# Antibody mutations at the interface with a phage tail assembly protein

The target was a phage tail assembly protein from Nostocales.

Target sequence: MSYREFSFILPKGLIDSNDEIHRYGKMRSTTGKDEIIIQQDVQVQKFAEYGVLVTLSRVITELGHLSQITPKLLEQLFLVDLVYLQELYDQINQPITGGWLSEGEC

Starting antibody Fv, numbered sequentially along each chain: VH: EVQLVESGAEVKKPGSSVKVSCKASGYTFSDAAIHWVRQAPGQGLEWMGGILPLFDITYYAQKFQGRVTITADESTSTAYMELSSLRSEDTAVYYCARALEDNALGMDVWGQGTTVTVSS VL: QSALTQPASVSGSLGQSVTISCTGTSSDDKGLLFVSWYQQHPGKAPNLMIYESNRASGVSNRFSGSKSGNTASLTISGLQAEDEADYYCSSYDVTTGGVFGGGTKLTVL

In silico complex, binder last:
């Protein structure tokens, strides 16, 4: 499957345990496999709201130079950064829209 | 088509402020960041900052922190850049530019530029 | 934090290739971030040519970009008269924000 990545810059950034700030990263489009794995996650089954963090942990392919992006790490995001990432996720996973009106439409 | 149209040229005195507008058309204004880049006569490009209109989230270049204010008005699809405490070194062409769909900083559509002249 | 360094000028003959370099020091261990290349003709706004490894929409495949660590390169093949312009690289610095190189004037001989 071919998909697009978005290279992003977080409004505030994630602060790690060494007080380093990670602001840049990349997000890929989600796949059907991601949706299946998210739906089967034990924490998501207990708390549906956790699905956002599990989703983002799977589709964020870079965040600074962090090698491991987990839902627990993403719990540390500032709220403005989380909202930004959710909006970015929605934008890159939107269906293609436009003038693909079929020959049957006048 | 996608267009960014900037306000007209301005002549300002040192110590005053200037506010440049950037009206977007041909796309959904809130879908992309707007950046501001200036260019002094005979000089290169200099990034000043940007805004994500949907969230009113701003980014500022360290050099301009405290002097530049970037805002957006979704109802008019217009971004604004205000530069305060003007000096002669602020004489430049000021561009607005739209970010790409897949990159937060890459700028694919540019305004025509606004010339700001700061002189006594 | 370091500025991006470009040669002040480069030249090439019609039909040949030129490469414009862009060198900086990133405060990040991944080298230059968000590398982009812009073409600017006199009196006109900049035009995006390359962002990361991608060609901007409508840009000829004669233009290509690459990066290795703290050095990015723009290569223009099959030089044409309209390629004569100023070229700027840009990058993101985690401390200072977006930065541009000083620009390179390309002369087509």
């Amino acid at each position: 499957m071919s998909y697009r990545e978005f290279s992003f810059i977080l409004p505030k950034g994630l602060i790690d345990s060494n007080d380093e700030i990670h602001r840049y990263g990349k997000m890929r489009s989600t796949t059907g496999k991601d949706e299946i794995i998210i739906q089967q996650d034990v924490q998501v089954q207990k708390f549906a709201e956790y699905g956002v963090l599990v989703t983002l942990s799977r589709v964020i392919t870079e965040l600074g130079h962090l090698s491991q992006i987990t839902p627990k790490l993403l719990e540390q995001l500032f709220l403005v950064d989380l909202v930004y990432l959710q909006e970015l996720y929605d934008q890159i996973n939107q269906p293609i829209t436009g003038g693909w009106l079929s020959e049957g439409e006048c | 088509e996608v267009q960014l149209v900037e306000s007209g040229a301005e002549v300002k005195k040192p110590g005053s402020s200037v506010k440049v507008s950037c009206k977007a058309s041909g796309y959904t204004f809130s879908d992309a960041a707007i950046h501001w880049v200036r260019q002094a006569p005979g000089q290169g490009l200099e990034w000043m900052g940007g805004i994500l209109p949907l969230f009113d989230i701003t980014y500022y270049a360290q050099k301009f922190q405290g002097r530049v204010t970037i805002t957006a008005d979704e109802s008019t699809s217009t971004a604004y850049m205000e530069l305060s405490s003007l000096r002669s070194e602020d004489t430049a062409v000021y561009y607005c530019a739209r970010a790409l769909e897949d990159n937060a900083l890459g700028m694919d559509v540019w305004g025509q530029g606004t010339t700001v002249t700061v002189s006594s | 934090q370091s500025a991006l360094t470009q040669p002040a000028s480069v030249s090439g003959s019609l039909g040949q290739s030129v490469t414009i370099s862009c060198t900086g020091t990133s405060s990040d261990d991944k080298g230059l971030l968000f590398v982009s290349w812009y073409q600017q003709h006199p009196g006109k706004a900049p035009n995006l040519m390359i962002y990361e490894s991608n060609r901007a929409s409508g840009v000829s495949n004669r233009f290509s970009g690459s990066k290795s660590g703290n050095t990015a390169s723009l290569t223009i093949s099959g030089l044409q008269a309209e390629d004569e312009a100023d070229y700027y690289c840009s990058s993101y610095d985690v401390t200072t924000g977006g930065v541009f190189g000083g620009g390179t004037k390309l002369t087509v001989l």

All structures and binding effects described here were computed, and none was measured.

## The CDR3 loops and CDR-H2

The first mutant was VL V94→D, in CDR-L3, where valine rested against target Y24. Under this mutation, the predicted interface became much stronger, and the mutant became the parent sequence. The aspartate lay against target I21, H22 and R23 and hydrogen-bonded to the backbone of R23 and Y24, which a valine side chain cannot do. Those bonds probably helped, although the pose also shifted and rearranged several VH contacts.

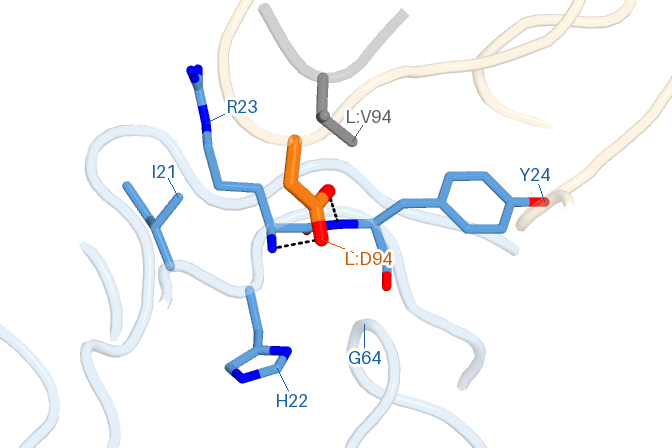
VL V94→D, with the old side chain in gray, the new one in orange, and target I21, H22, R23, Y24 and G64 in blue. Throughout, dashed lines are the polar contacts of just the one model drawn; the text counts only contacts that most of the models share.

VH F55→H + VL K30→H replaced a CDR-H2 ring that touched target Y84 and E87, and a CDR-L1 lysine that touched target H65 and formed a salt bridge with E20. Versus the parent sequence, this mutant was predicted to be a far weaker binder. VH H55 hydrogen-bonded to target E87 but left Y84, while VL H30 kept target H65 but lost the salt bridge. Either loss could have been responsible.

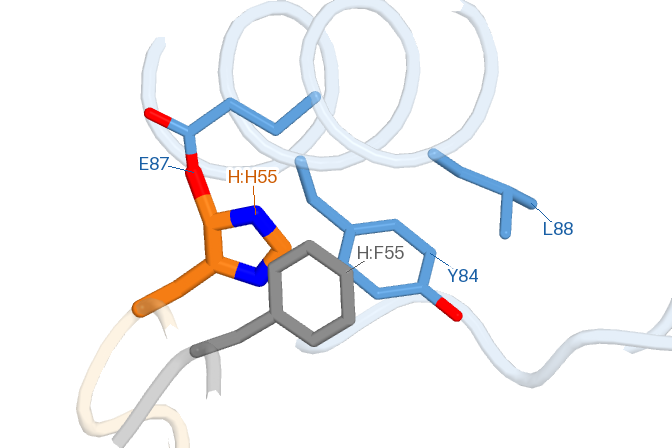
VH F55→H beside target Y84, E87 and L88.

VH L52→W enlarged a CDR-H2 residue that leaned on Y84 in the target's helix. When it was introduced, the modelled complex was weaker. Tryptophan only grazed that tyrosine, suggesting that it fitted the space less well than leucine.

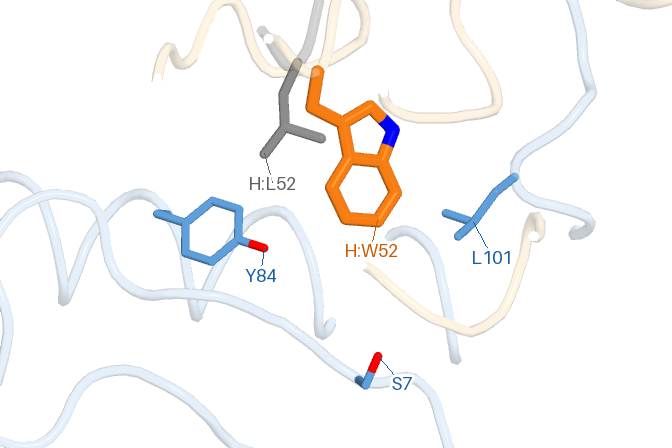
VH L52→W with target S7, Y84 and L101.

VH D102→N + VL D94→W removed two aspartates. The first, in CDR-H3, formed a salt bridge with target R4, touched F6 and paired with the S7 backbone; the second bonded to the backbone of target R23 and Y24. The binder bearing both mutations was predicted to fall far short of the parent sequence. No reliable pose emerged, so the likely cost of each lost carboxylate could not be traced.

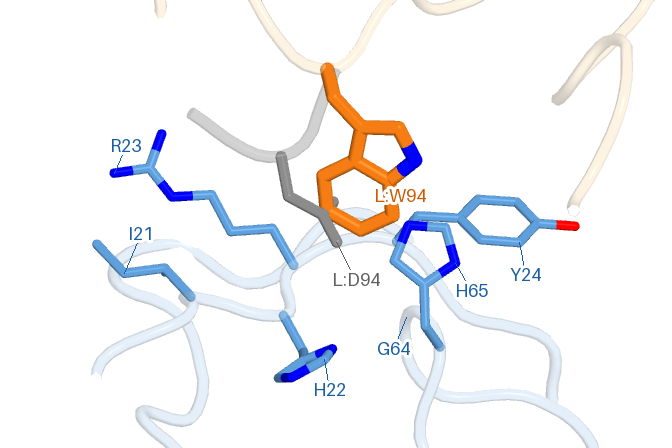
VL D94→W near target I21, H22, R23 and Y24.

## The light chain around target Y24

VL Y92→F took the hydroxyl off a CDR-L3 ring that contacted target I9. With this mutation, the computed interface grew stronger, and it joined VL D94 in the parent sequence. Phenylalanine kept target I9 and also reached R23 and Y24, although VH L105 lost its contact with that tyrosine. A wholly nonpolar ring probably settled more easily among these side chains.

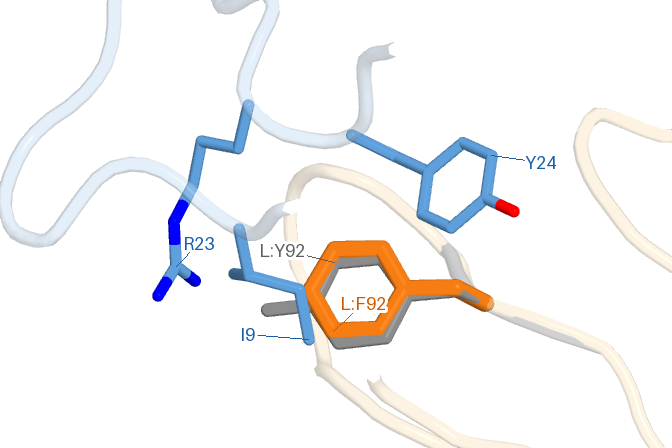
VL Y92→F with target I9, R23 and Y24.

VL G31→L added a side chain where the CDR-L1 backbone hydrogen-bonded to target H65. Compared with the parent sequence, the mutant was expected to bind about equally well, and it was not kept. Leucine only brushed the histidine, apparently burying little surface.

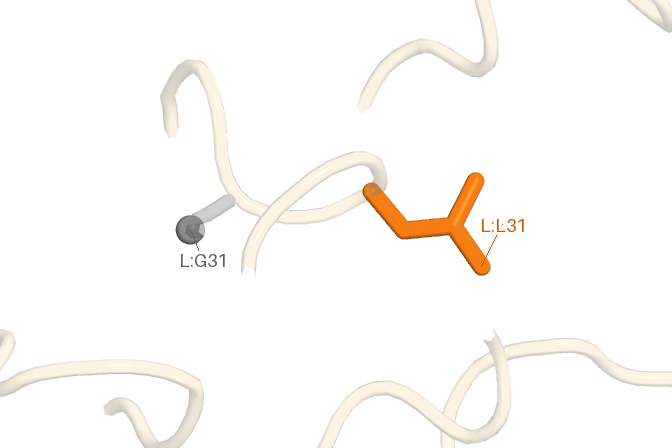
VL G31→L, with the old binder laid onto the new pose and no target residue close enough to draw.

VL F34→V + VL D94→Y changed a CDR-L1 ring lying against target Y24, together with the aspartate bonded to the backbone of target R23 and Y24. Once both were introduced, the predicted complex was much weaker. It had no dependable pose. Losing the aspartate's hydrogen bonds was a plausible cause, but neither mutation was tested alone.

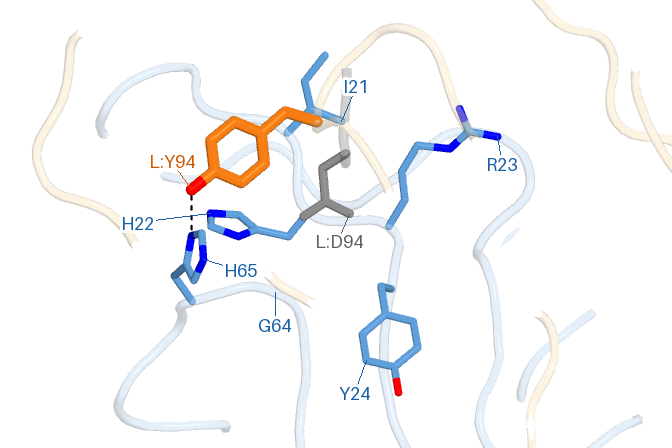
VL D94→Y near target I21, H22, R23 and Y24.

VL F34→R put a positive charge in place of that same ring beside target Y24. In the predictions, this binder greatly underperformed the parent sequence. It could not be placed with confidence, so no contacts explained the result, though arginine may have been poorly tolerated near target K26.

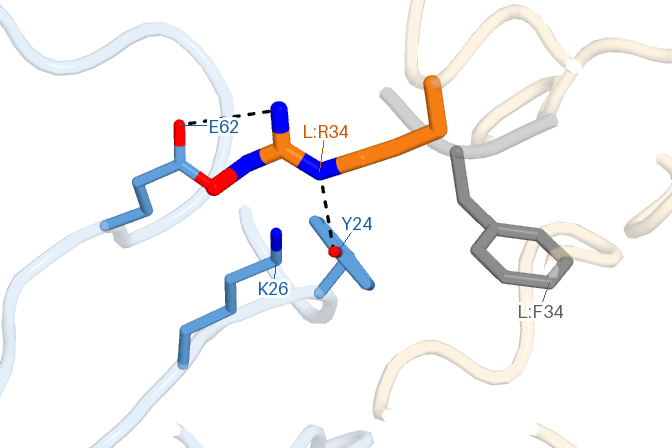
VL F34→R with target Y24, K26 and E62.

VL T95→N altered a CDR-L3 residue with no consistent target contact. Under this mutation, the modelled interface became neither noticeably stronger nor weaker, and the parent sequence stayed unchanged. Asparagine just reached target I21, suggesting a position at the rim of the interface.

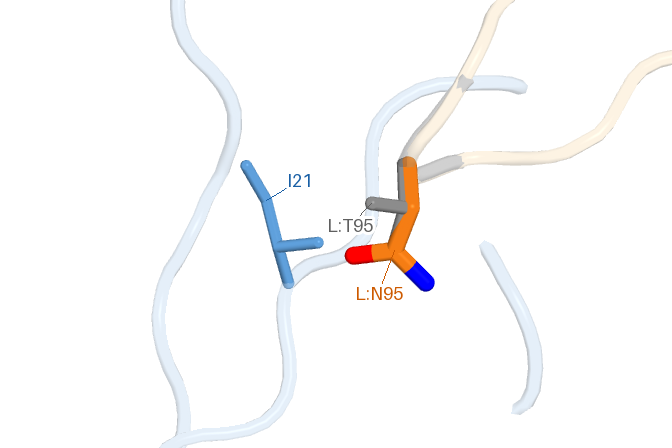
VL T95→N beside target I21.

## The heavy chain at the target's helix and N-terminal strand

VH F55→I replaced the ring that now spanned Y84, E87 and L88 on the target's helix. Against the parent sequence, the mutant was the weaker predicted binder. Isoleucine retained only target Y84. Like histidine earlier, it covered less of the helix, which suggested a preference for a broad, nonpolar ring.

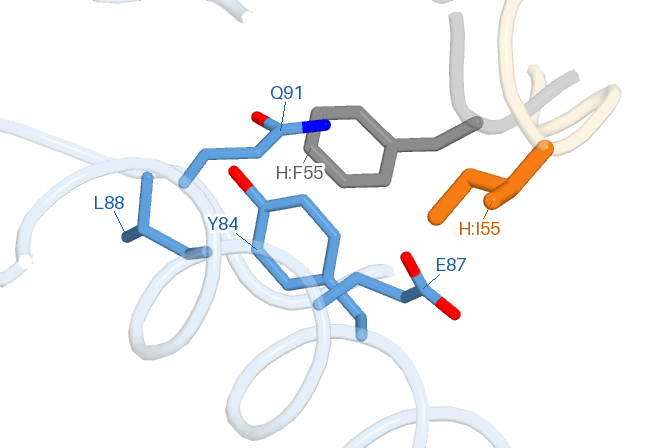
VH F55→I with target Y84, E87, L88 and Q91.

VH Y59→I exchanged a CDR-H2 tyrosine that both touched target I9 and hydrogen-bonded to its backbone. When isoleucine was introduced, the computed complex was far weaker. The nonpolar contact survived, but the hydrogen bond disappeared and VH F55 lost target L88. The tyrosine hydroxyl probably helped hold the loop in position.

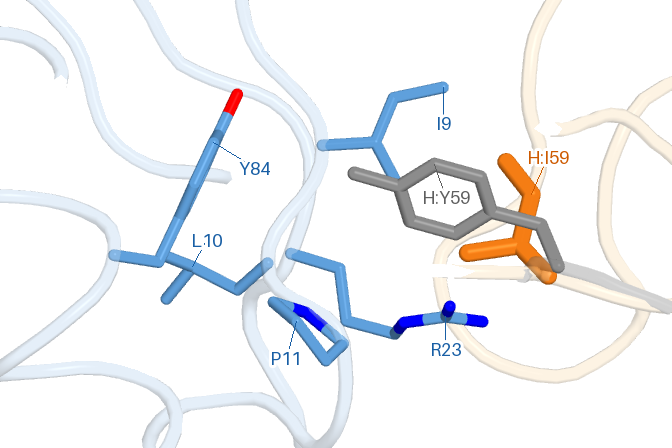
VH Y59→I near target I9, L10, P11, R23 and Y84.

VH D102→R reversed the charge of the residue that paired with target R4 and also engaged F6 and the S7 backbone. The binder carrying it was predicted to perform far worse than the parent sequence. It adopted a different pose, in which the arginine merely skimmed target Y84, E87 and Q91. Repulsion from target R4 likely disfavored the original arrangement.

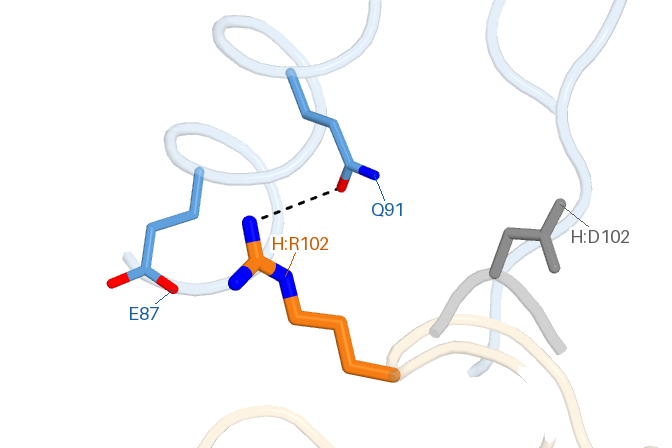
VH D102→R near target E87 and Q91, with the old binder laid onto the new pose.

## CDR1 and CDR3 of both chains

VL L33→N placed a polar amide in CDR-L1, where leucine nestled against target Y24, G64 and H65. With this mutation, the predicted interface became much weaker. Asparagine kept only target Y24, and the VL G31 backbone lost its bond to target H65. Leucine's hydrophobic packing probably steadied the surrounding loop.

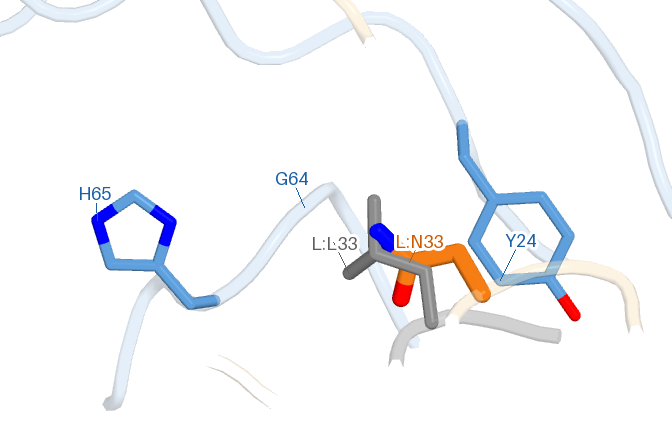
VL L33→N with target Y24, G64 and H65.

VL F92→Q replaced the ring seated among target I9, R23 and Y24. Versus the parent sequence, this mutant was expected to bind far more weakly. Glutamine kept target I9 and Y24 but lost R23, and VH A104 no longer touched target F8 and I9. Together with the tyrosine comparison, this suggested that polar groups were unwelcome here.

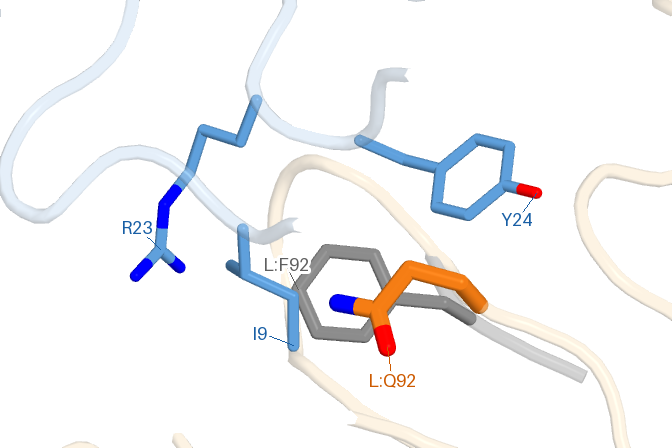
VL F92→Q with target I9, R23 and Y24.

VH D31→E + VH E101→L changed a CDR-H1 residue without a stable target contact and a CDR-H3 glutamate that formed a salt bridge with target R4. When the pair was introduced, the modelled complex was much weaker. Its pose was too uncertain to interpret. Removing the charge beside target R4 seemed the likelier cause, but the two effects were not separated.

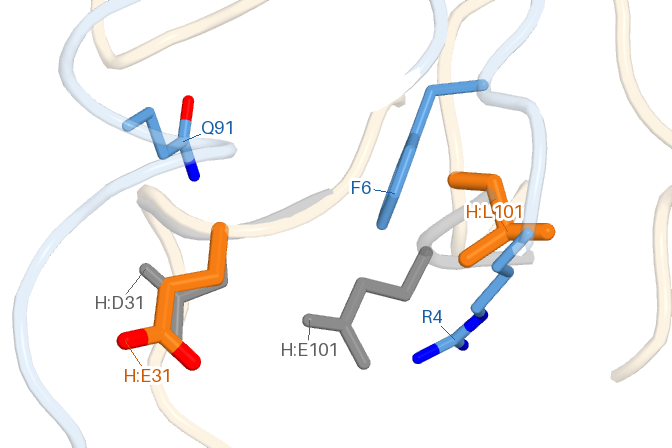
VH D31→E + VH E101→L near target R4, F6 and Q91, with the mutant laid onto the earlier design's pose.

VH A104→I + VL F34→G enlarged a CDR-H3 alanine that touched target F8 and I9 and bonded through its backbone to S7, while removing the CDR-L1 ring against target Y24. The binder bearing both was predicted to outperform the parent sequence, and both were kept. Isoleucine preserved the alanine's contacts and added packing against target S7, whereas glycine scarcely met Y24. Fuller packing along the strand may have outweighed the lost ring, but neither mutation could be credited alone.

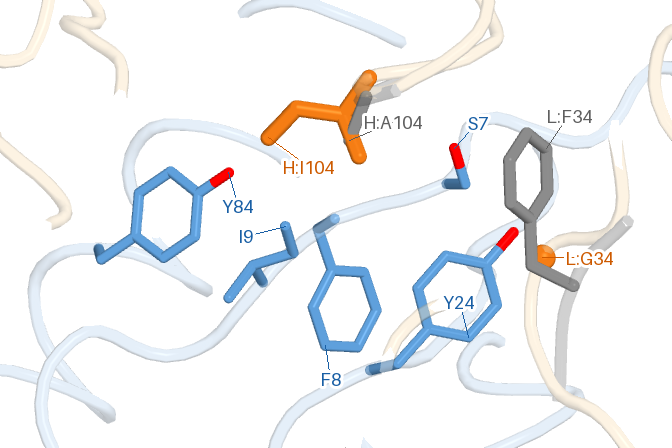
VH A104→I + VL F34→G with target S7, F8, I9, Y24 and Y84.

## The interface as a whole

The best design carried VL V94→D + VL Y92→F + VH A104→I + VL F34→G. It had a confidently modelled interface and was predicted to bind far better than the starting antibody.

Final sequence: VH: EVQLVESGAEVKKPGSSVKVSCKASGYTFSDAAIHWVRQAPGQGLEWMGGILPLFDITYYAQKFQGRVTITADESTSTAYMELSSLRSEDTAVYYCARALEDNILGMDVWGQGTTVTVSS VL: QSALTQPASVSGSLGQSVTISCTGTSSDDKGLLGVSWYQQHPGKAPNLMIYESNRASGVSNRFSGSKSGNTASLTISGLQAEDEADYYCSSFDDTTGGVFGGGTKLTVL

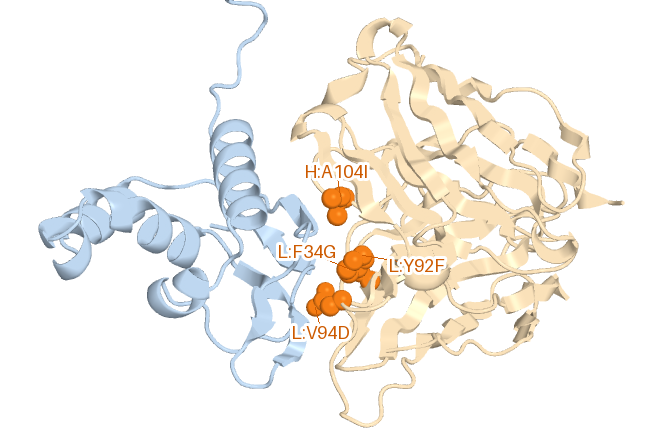
The whole final complex, with the target in pale blue, the binder in pale orange and the side chains that differ from the start as orange spheres.

Along target R4 to I9, the predictions favored acidic side chains at VH 101 and 102 facing the arginine, backbone hydrogen bonds from CDR-H3 to target S7, and tyrosine at VH 59 to reach the target I9 backbone. Isoleucine at VH 104 was favored when paired with glycine at VL 34.

Around target R23 and Y24, they favored aspartate at VL 94 to bond with the backbone, flanked by nonpolar phenylalanine at VL 92 and leucine at VL 33. On the target's helix, they preferred phenylalanine at VH 55 and leucine over bulky tryptophan at VH 52.

The mutations tried at VL 31 and VL 95 made little predicted difference. The single changes the predictions most disfavored were arginine at VH 102 or VL 34, polar amides at VL 33 or VL 92, and loss of the hydrogen-bonding tyrosine at VH 59.